Substitutions in a minibinder against a STAS/SEC14 domain protein

The target was a STAS/SEC14 domain-containing protein from Myxococcia, possibly a single domain of it, and the binder was a 63-residue helical miniprotein.

Target sequence: MFIEGTDHDEGVVVWIFAGETNDDADYRAYCESITRFERMTSERKRVAVLVVDPSSPMPNARWRREIADRSRNIRPNTIFVLVGNAVARGVATAINWIRPPTYEMRTAASFLDALALAEASTGRPLPRLRELHDEARERIRARGA

Starting binder: SAVESTLRFLDRVGTEEARRLAELFKEIVSGLESPSDKAQFARQFKILAKPELLGVDVDEDDD

The two are predicted to dock like this:
Amino acid sequence: MFIEGTDHDEGVVVWIFAGETNDDADYRAYCESITRFERMTSERKRVAVLVVDPSSPMPNARWRREIADRSRNIRPNTIFVLVGNAVARGVATAINWIRPPTYEMRTAASFLDALALAEASTGRPLPRLRELHDEARERIRARGA
Amino acid sequence: SAVESTLRFLDRVGTEEARRLAELFKEIVSGLESPSDKAQFARQFKILAKPELLGVDVDEDDD
Repeated sequence: MFIEGTDHDEGVVVWIFAGETNDDADYRAYCESITRFERMTSERKRVAVLVVDPSSPMPNARWRREIADRSRNIRPNTIFVLVGNAVARGVATAINWIRPPTYEMRTAASFLDALALAEASTGRPLPRLRELHDEARERIRARGA
Repeated sequence: SAVESTLRFLDRVGTEEARRLAELFKEIVSGLESPSDKAQFARQFKILAKPELLGVDVDEDDD
């Protein structure tokens, strides 16, 4: 399943892929959220944290292509942190080597590590990022994921 | 093994790009602790590398 948390004024988004399966609606929602994130008007360095739970599958070729297409439009004044296990982080490293992003791209083993990286990169505290993450996790628990 | 299969695939392509991808692959694999993680990464790496080297997308690789 896919859950997002967004704060337009703070220029932050949290994306979570949780559970063992994702359907087309999940990937569509993620792609549409990327587009909304790109269109945010905040002048501060933007923050995106993508959390991929260990059980979440790799997207198929169609959705990998669509995600890549949408991600090309992410503005350079952005830090993007992927949170995942060692395999997910290795895959992200390979993608970044093959197709270097125009924005700052990092990986982390945990959300707290990702928060620390984002705070260092932006030079500001990001309490909204933690709040959005905790709210999204509560929503996932309520849905039985 | 999935690691050997991916290395063989890259060797068969034989281009300079494939050689550079093989070095990246080896570096990442060397940083993974468990054989299970190495195998899972190797399978996913081949899926990502094929369209870059051959110009086709696949969801799953045959060994």

The site had two parts. A largely nonpolar target helix ran from A86 to I98, followed by R99. The other part comprised a loop (S56, P57, M58, N60) and a helical stretch carrying A61, R64 and R65. All structures and binding effects here were computed, and none was measured. Each mutant was compared with the parent, meaning the best design up to that point. Substitutions always refer to the binder.

1. In silico, F41S/D59E sharply lowered affinity, and no reliable complex emerged. F41, on binder helix 3, had covered target G90 and V91. D59, in the tail, had touched target N60 and A61, hydrogen-bonded to the A61 backbone and formed a salt bridge with R64. Serine probably left a hole over the glycine, and the longer glutamate may have misplaced the charge, but the two effects could not be separated.

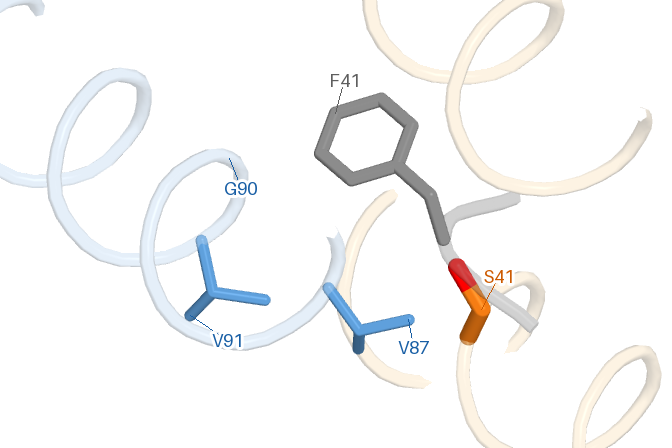
F41S beside target V87, G90 and V91, with the old side chain gray, the new one orange and target residues blue. Here and below, any dashes link polar atoms that lie close in one sampled model; only those that persist from model to model count as bonds in the text.

2. With D57T, predicted affinity worsened greatly. The tail residue D57 had formed a salt bridge with target R65, which the neutral threonine only grazed. Since this was a lone substitution, it suggested that the charge pair mattered.

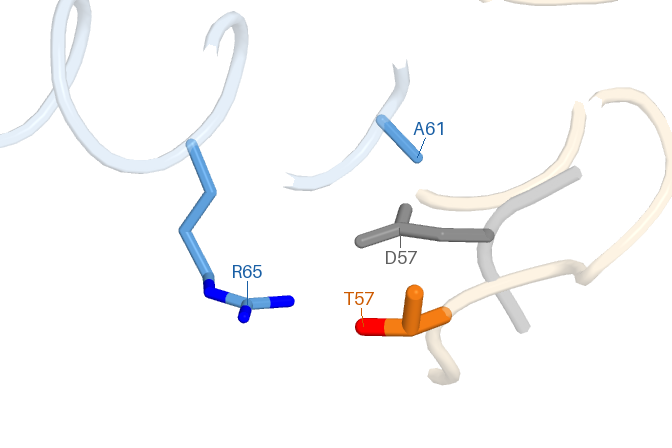
D57T with target A61 and R65.

3. Modeled binding after I28V/D59Q was far worse than the parent's. I28, on helix 2, had rested against target G90 and T93, whereas the shorter valine hardly reached G90. Q59 gave up the aspartate's hydrogen bond and salt bridge and merely brushed target R65. Binder R20 also came off target W97. Lost reach, lost charge or both could have been responsible.

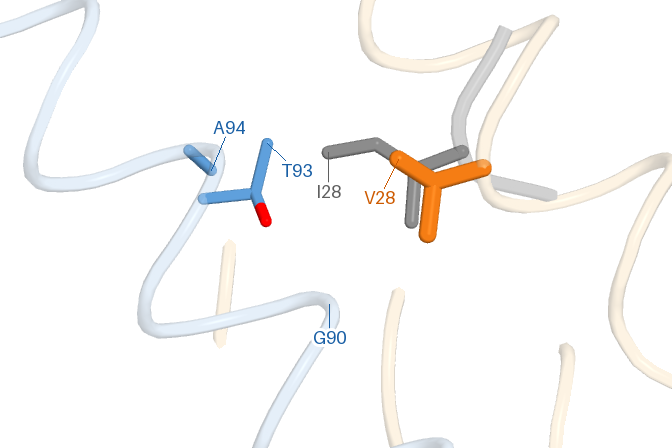
I28V with target G90, T93 and A94.

4. The model of L32I/V56I appeared to enhance binding, and this mutant became the parent. Position 32, in the loop after helix 2, lay against target A86 as either leucine or isoleucine. Position 56 had no consistent target contact before or after. These contacts did not explain the gain or show which substitution supplied it.

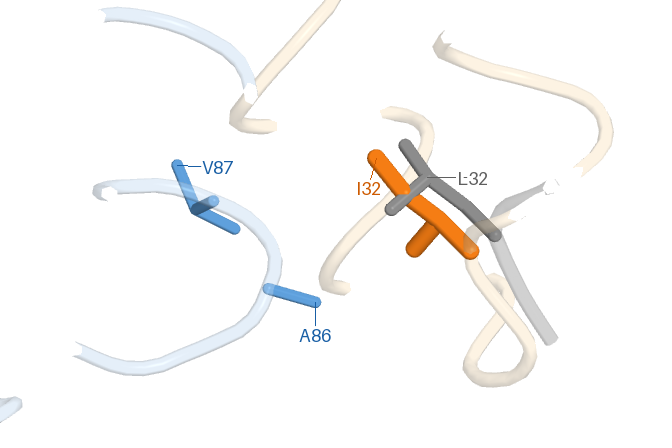
L32I with target A86 and V87.

5. Next came D37I/Q40Y, which was predicted to worsen binding badly and gave no trustworthy pose. Both helix 3 residues had leaned on target V87. More hydrophobic neighbors might seem to suit a valine, but tyrosine may have been too bulky, or the branched isoleucine may have disturbed the start of the helix. The parent was retained.

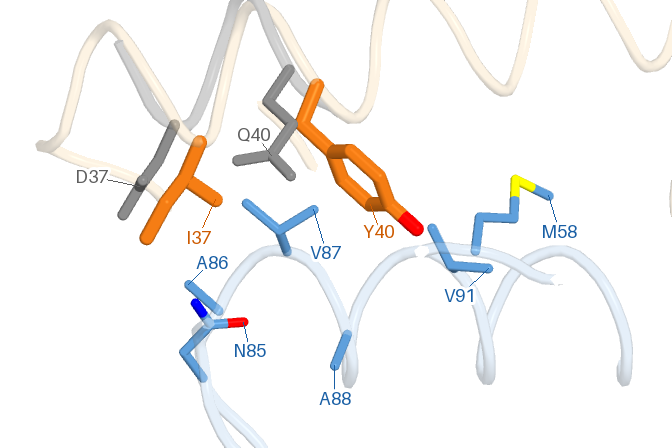
Q40Y and D37I laid onto the earlier design's pose, with target M58, N85, A86, V87, A88 and V91.

6. By computation, L24S weakened binding severely, leaving the binder without a dependable placement. L24, on helix 2, had sat against target A94 and W97. A small polar serine presumably could not fill that nonpolar space.

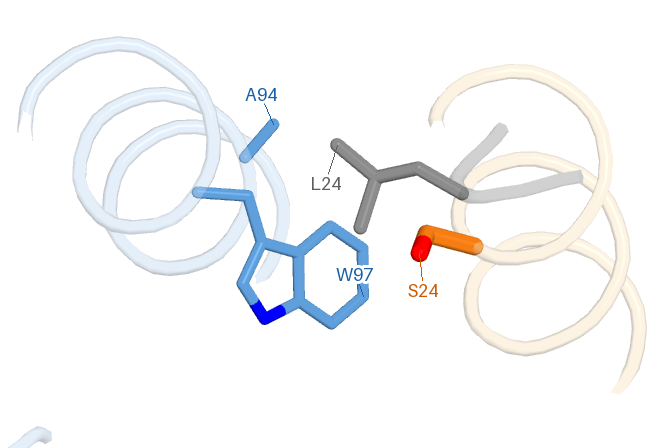
L24S with target A94 and W97.

7. For Q40E/Q44W, predicted affinity was roughly maintained. E40 still touched target V87, and W44 kept the glutamine's contacts with M58 and V91 while also reaching R64. Binder D59 gained a salt bridge to target R65, but binder L24, L48 and D57 lost contact with target A94, M58 and A61, respectively. The gains and losses may have canceled, and the pair was not carried forward.

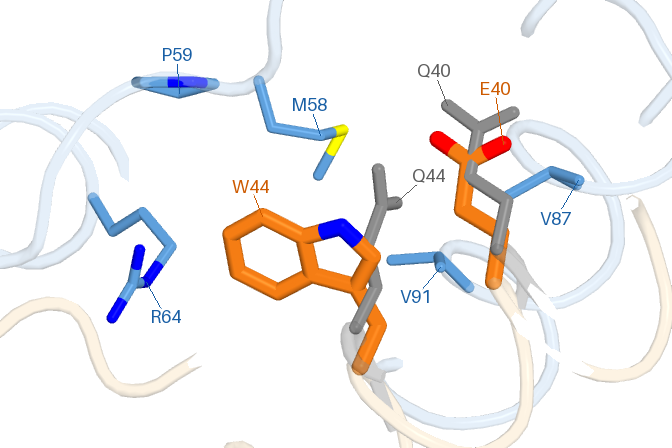
Q44W and Q40E with target M58, P59, R64, V87 and V91.

8. After F45Y/L48F, expected binding fell far below the parent's, with no credible complex. On helix 3, F45 had contacted target A94, while L48 had met M58 and I95. Both replacements added bulk and tyrosine also added a hydroxyl, so crowding was a plausible cause, though neither substitution could be singled out.

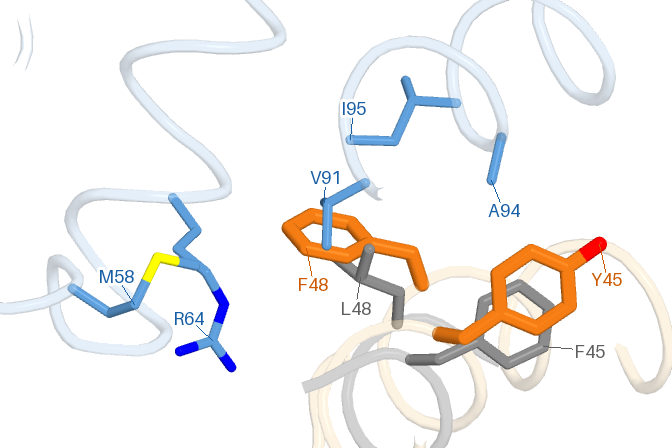
L48F and F45Y with target M58, R64, V91, A94 and I95.

9. When L24Y was modeled, it appeared to impair binding heavily, and the pose became uncertain. Tyrosine had ample size to replace leucine against target A94 and W97, but it is rigid and has a polar tip. Together with L24S, this suggested a need for a medium-sized nonpolar side chain.

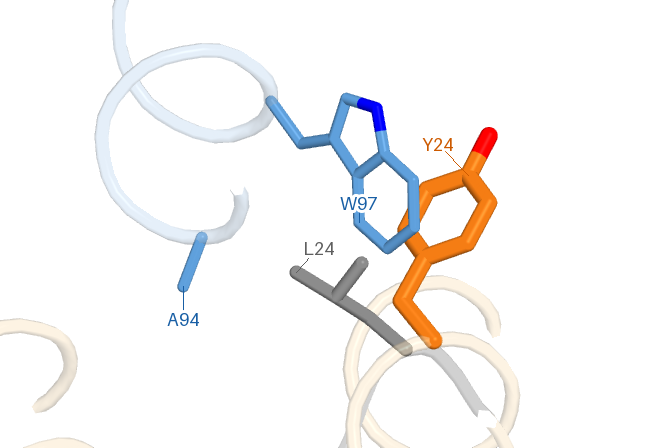
L24Y with target A94 and W97.

10. Then there was F45W, which made predicted binding much worse and yielded no convincing arrangement. Phenylalanine had fitted against target A94, and the larger indole probably could not. That reading also agreed with the earlier mutant containing F45Y.

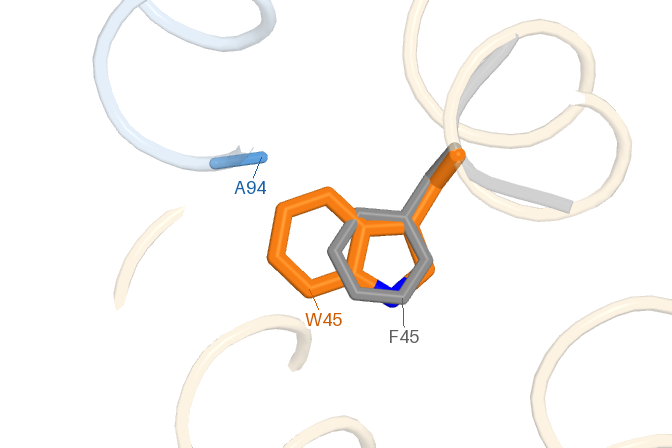
F45W laid onto the earlier design's pose, with target A94.

11. In silico, Q44R raised affinity, making this the new parent. Arginine preserved the glutamine's packing on target M58 and V91 and added a hydrogen bond to the S56 backbone. Its long, flexible stem can lie along nonpolar groups while the tip reaches a carbonyl, which may have suited this border between the target's helix and loop.

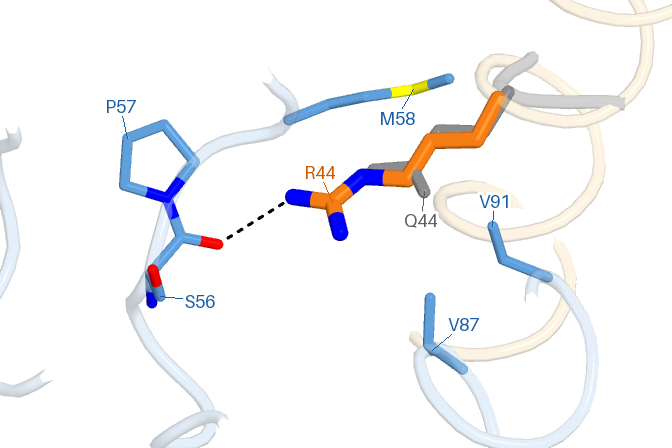
Q44R with target S56, P57, M58, V87 and V91.

12. With L21I/R44A, computed affinity dropped steeply, and no pose could be trusted. L21, on helix 2, had lain against target W97 and I98, and isoleucine changed its branching. Alanine was presumably too short to keep R44's contacts with target S56, M58 and V91. This mutant alone could not apportion the loss.

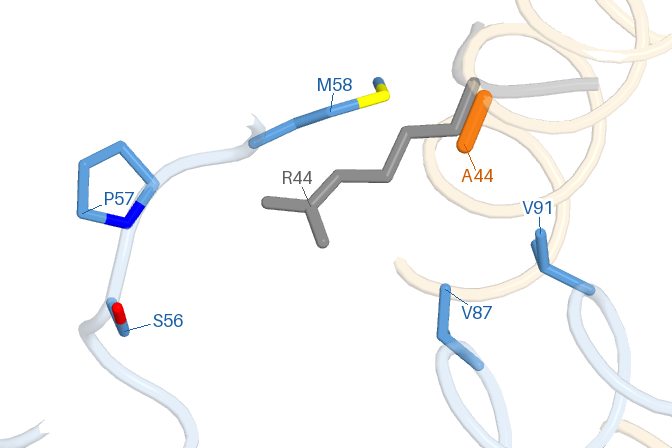
R44A with target S56, P57, M58, V87 and V91.

13. Predicted binding after E23R was about on par with the parent's. This helix 2 position made no lasting contact with the target as either residue, which was probably why it tolerated a charge reversal. The substitution was not kept.

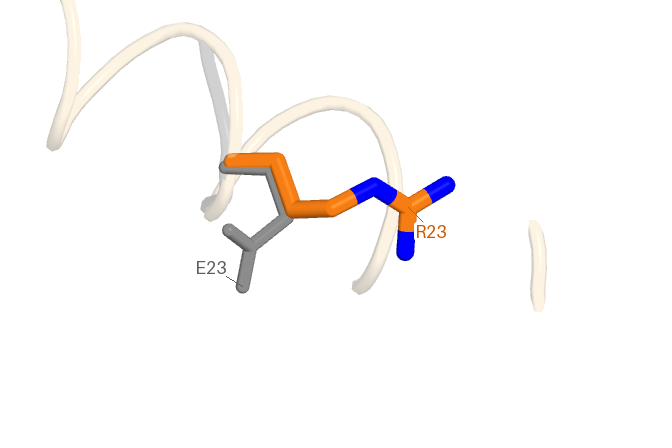
E23R, with no target residue close enough to be drawn.

14. Modeling A2P appeared to leave binding essentially unaffected, so the parent stayed. Neither residue engaged the target from the start of helix 1, where proline is usually tolerated. The hydrogen bond from binder R44 to target S56 disappeared, hinting that it was not essential.

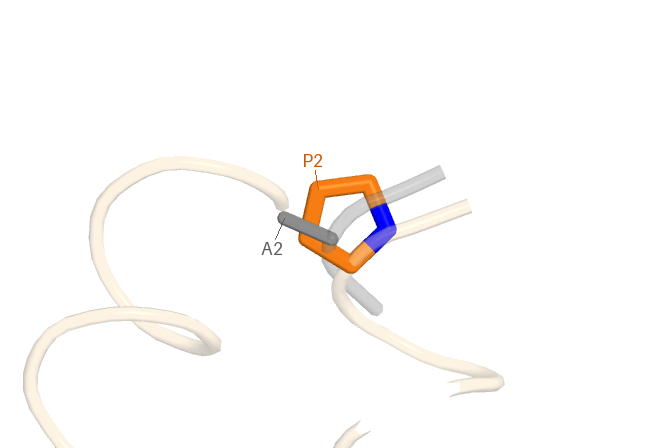
A2P, with no target residue near enough to be shown.

15. Next was L21I alone, which was predicted to worsen binding greatly. Isoleucine still touched target W97 and I98, but the surrounding contacts shifted. Binder F45 gained target I95 and I98, and binder L53 gained I98, while binder R20, I32 and R44 lost W97, A86 and V91, respectively. Branching nearer the backbone may have reseated the helices. L21I could thus account for mutant 12 by itself, leaving the cost of R44A unknown.

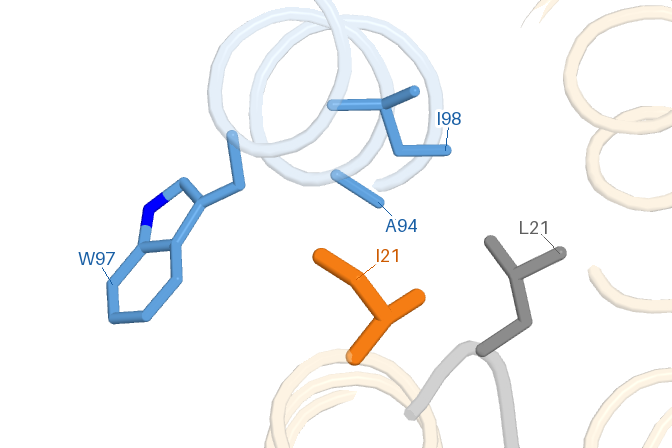
L21I with target A94, W97 and I98.

16. By computation, P51S increased affinity and was kept. Position 51, in helix 3, had no persistent target contact either way. However, binder E60 now rested on target M58 and hydrogen-bonded to its backbone, while R44 lost its bond to target S56. Removing the proline may have relaxed the backbone and let the tail settle differently.

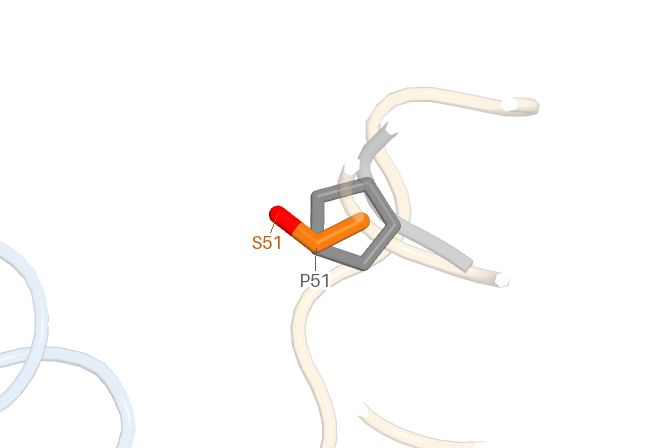
P51S, with no target residue within drawing range.

The best design overall was mutant 16, carrying L32I/Q44R/P51S/V56I. It was predicted to bind far better than the starting design, and its modeled interface was of high confidence.

Final binder: SAVESTLRFLDRVGTEEARRLAELFKEIVSGIESPSDKAQFARRFKILAKSELLGIDVDEDDD

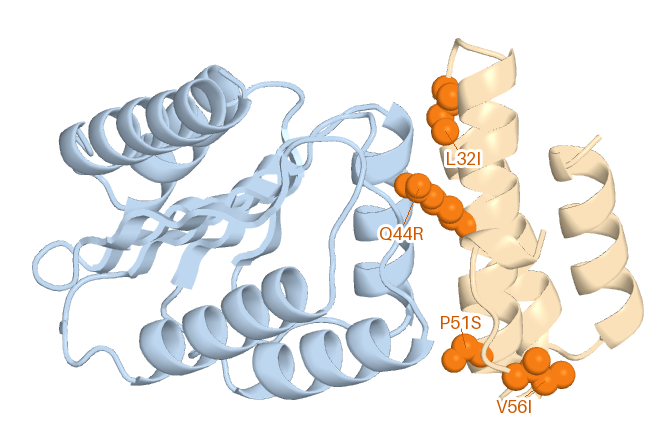
The whole final complex, with the target pale blue, the binder pale orange and side chains that differ from the start as orange spheres.

The predictions favored closely fitted nonpolar side chains along the target helix: binder L21 on W97 and I98, L24 on A94 and W97, and F45 on A94. Binder I28 and F41 over target G90, and L48 against M58 and I95, also belonged to this core, although they were only changed in pairs. At the edges, the favored design had I32 on target A86, polar D37 and Q40 beside V87, and a long arginine at 44 across M58 and V91, whose hydrogen bond to S56 seemed dispensable.

In the tail, the predictions favored aspartate at 57 for target R65 and, less certainly, at 59 for R64. They also preferred serine to proline at 51, where the benefit seemed indirect. The changes to avoid were neutralizing the tail's aspartates, shrinking or enlarging the core side chains, and even swapping leucine for isoleucine at 21.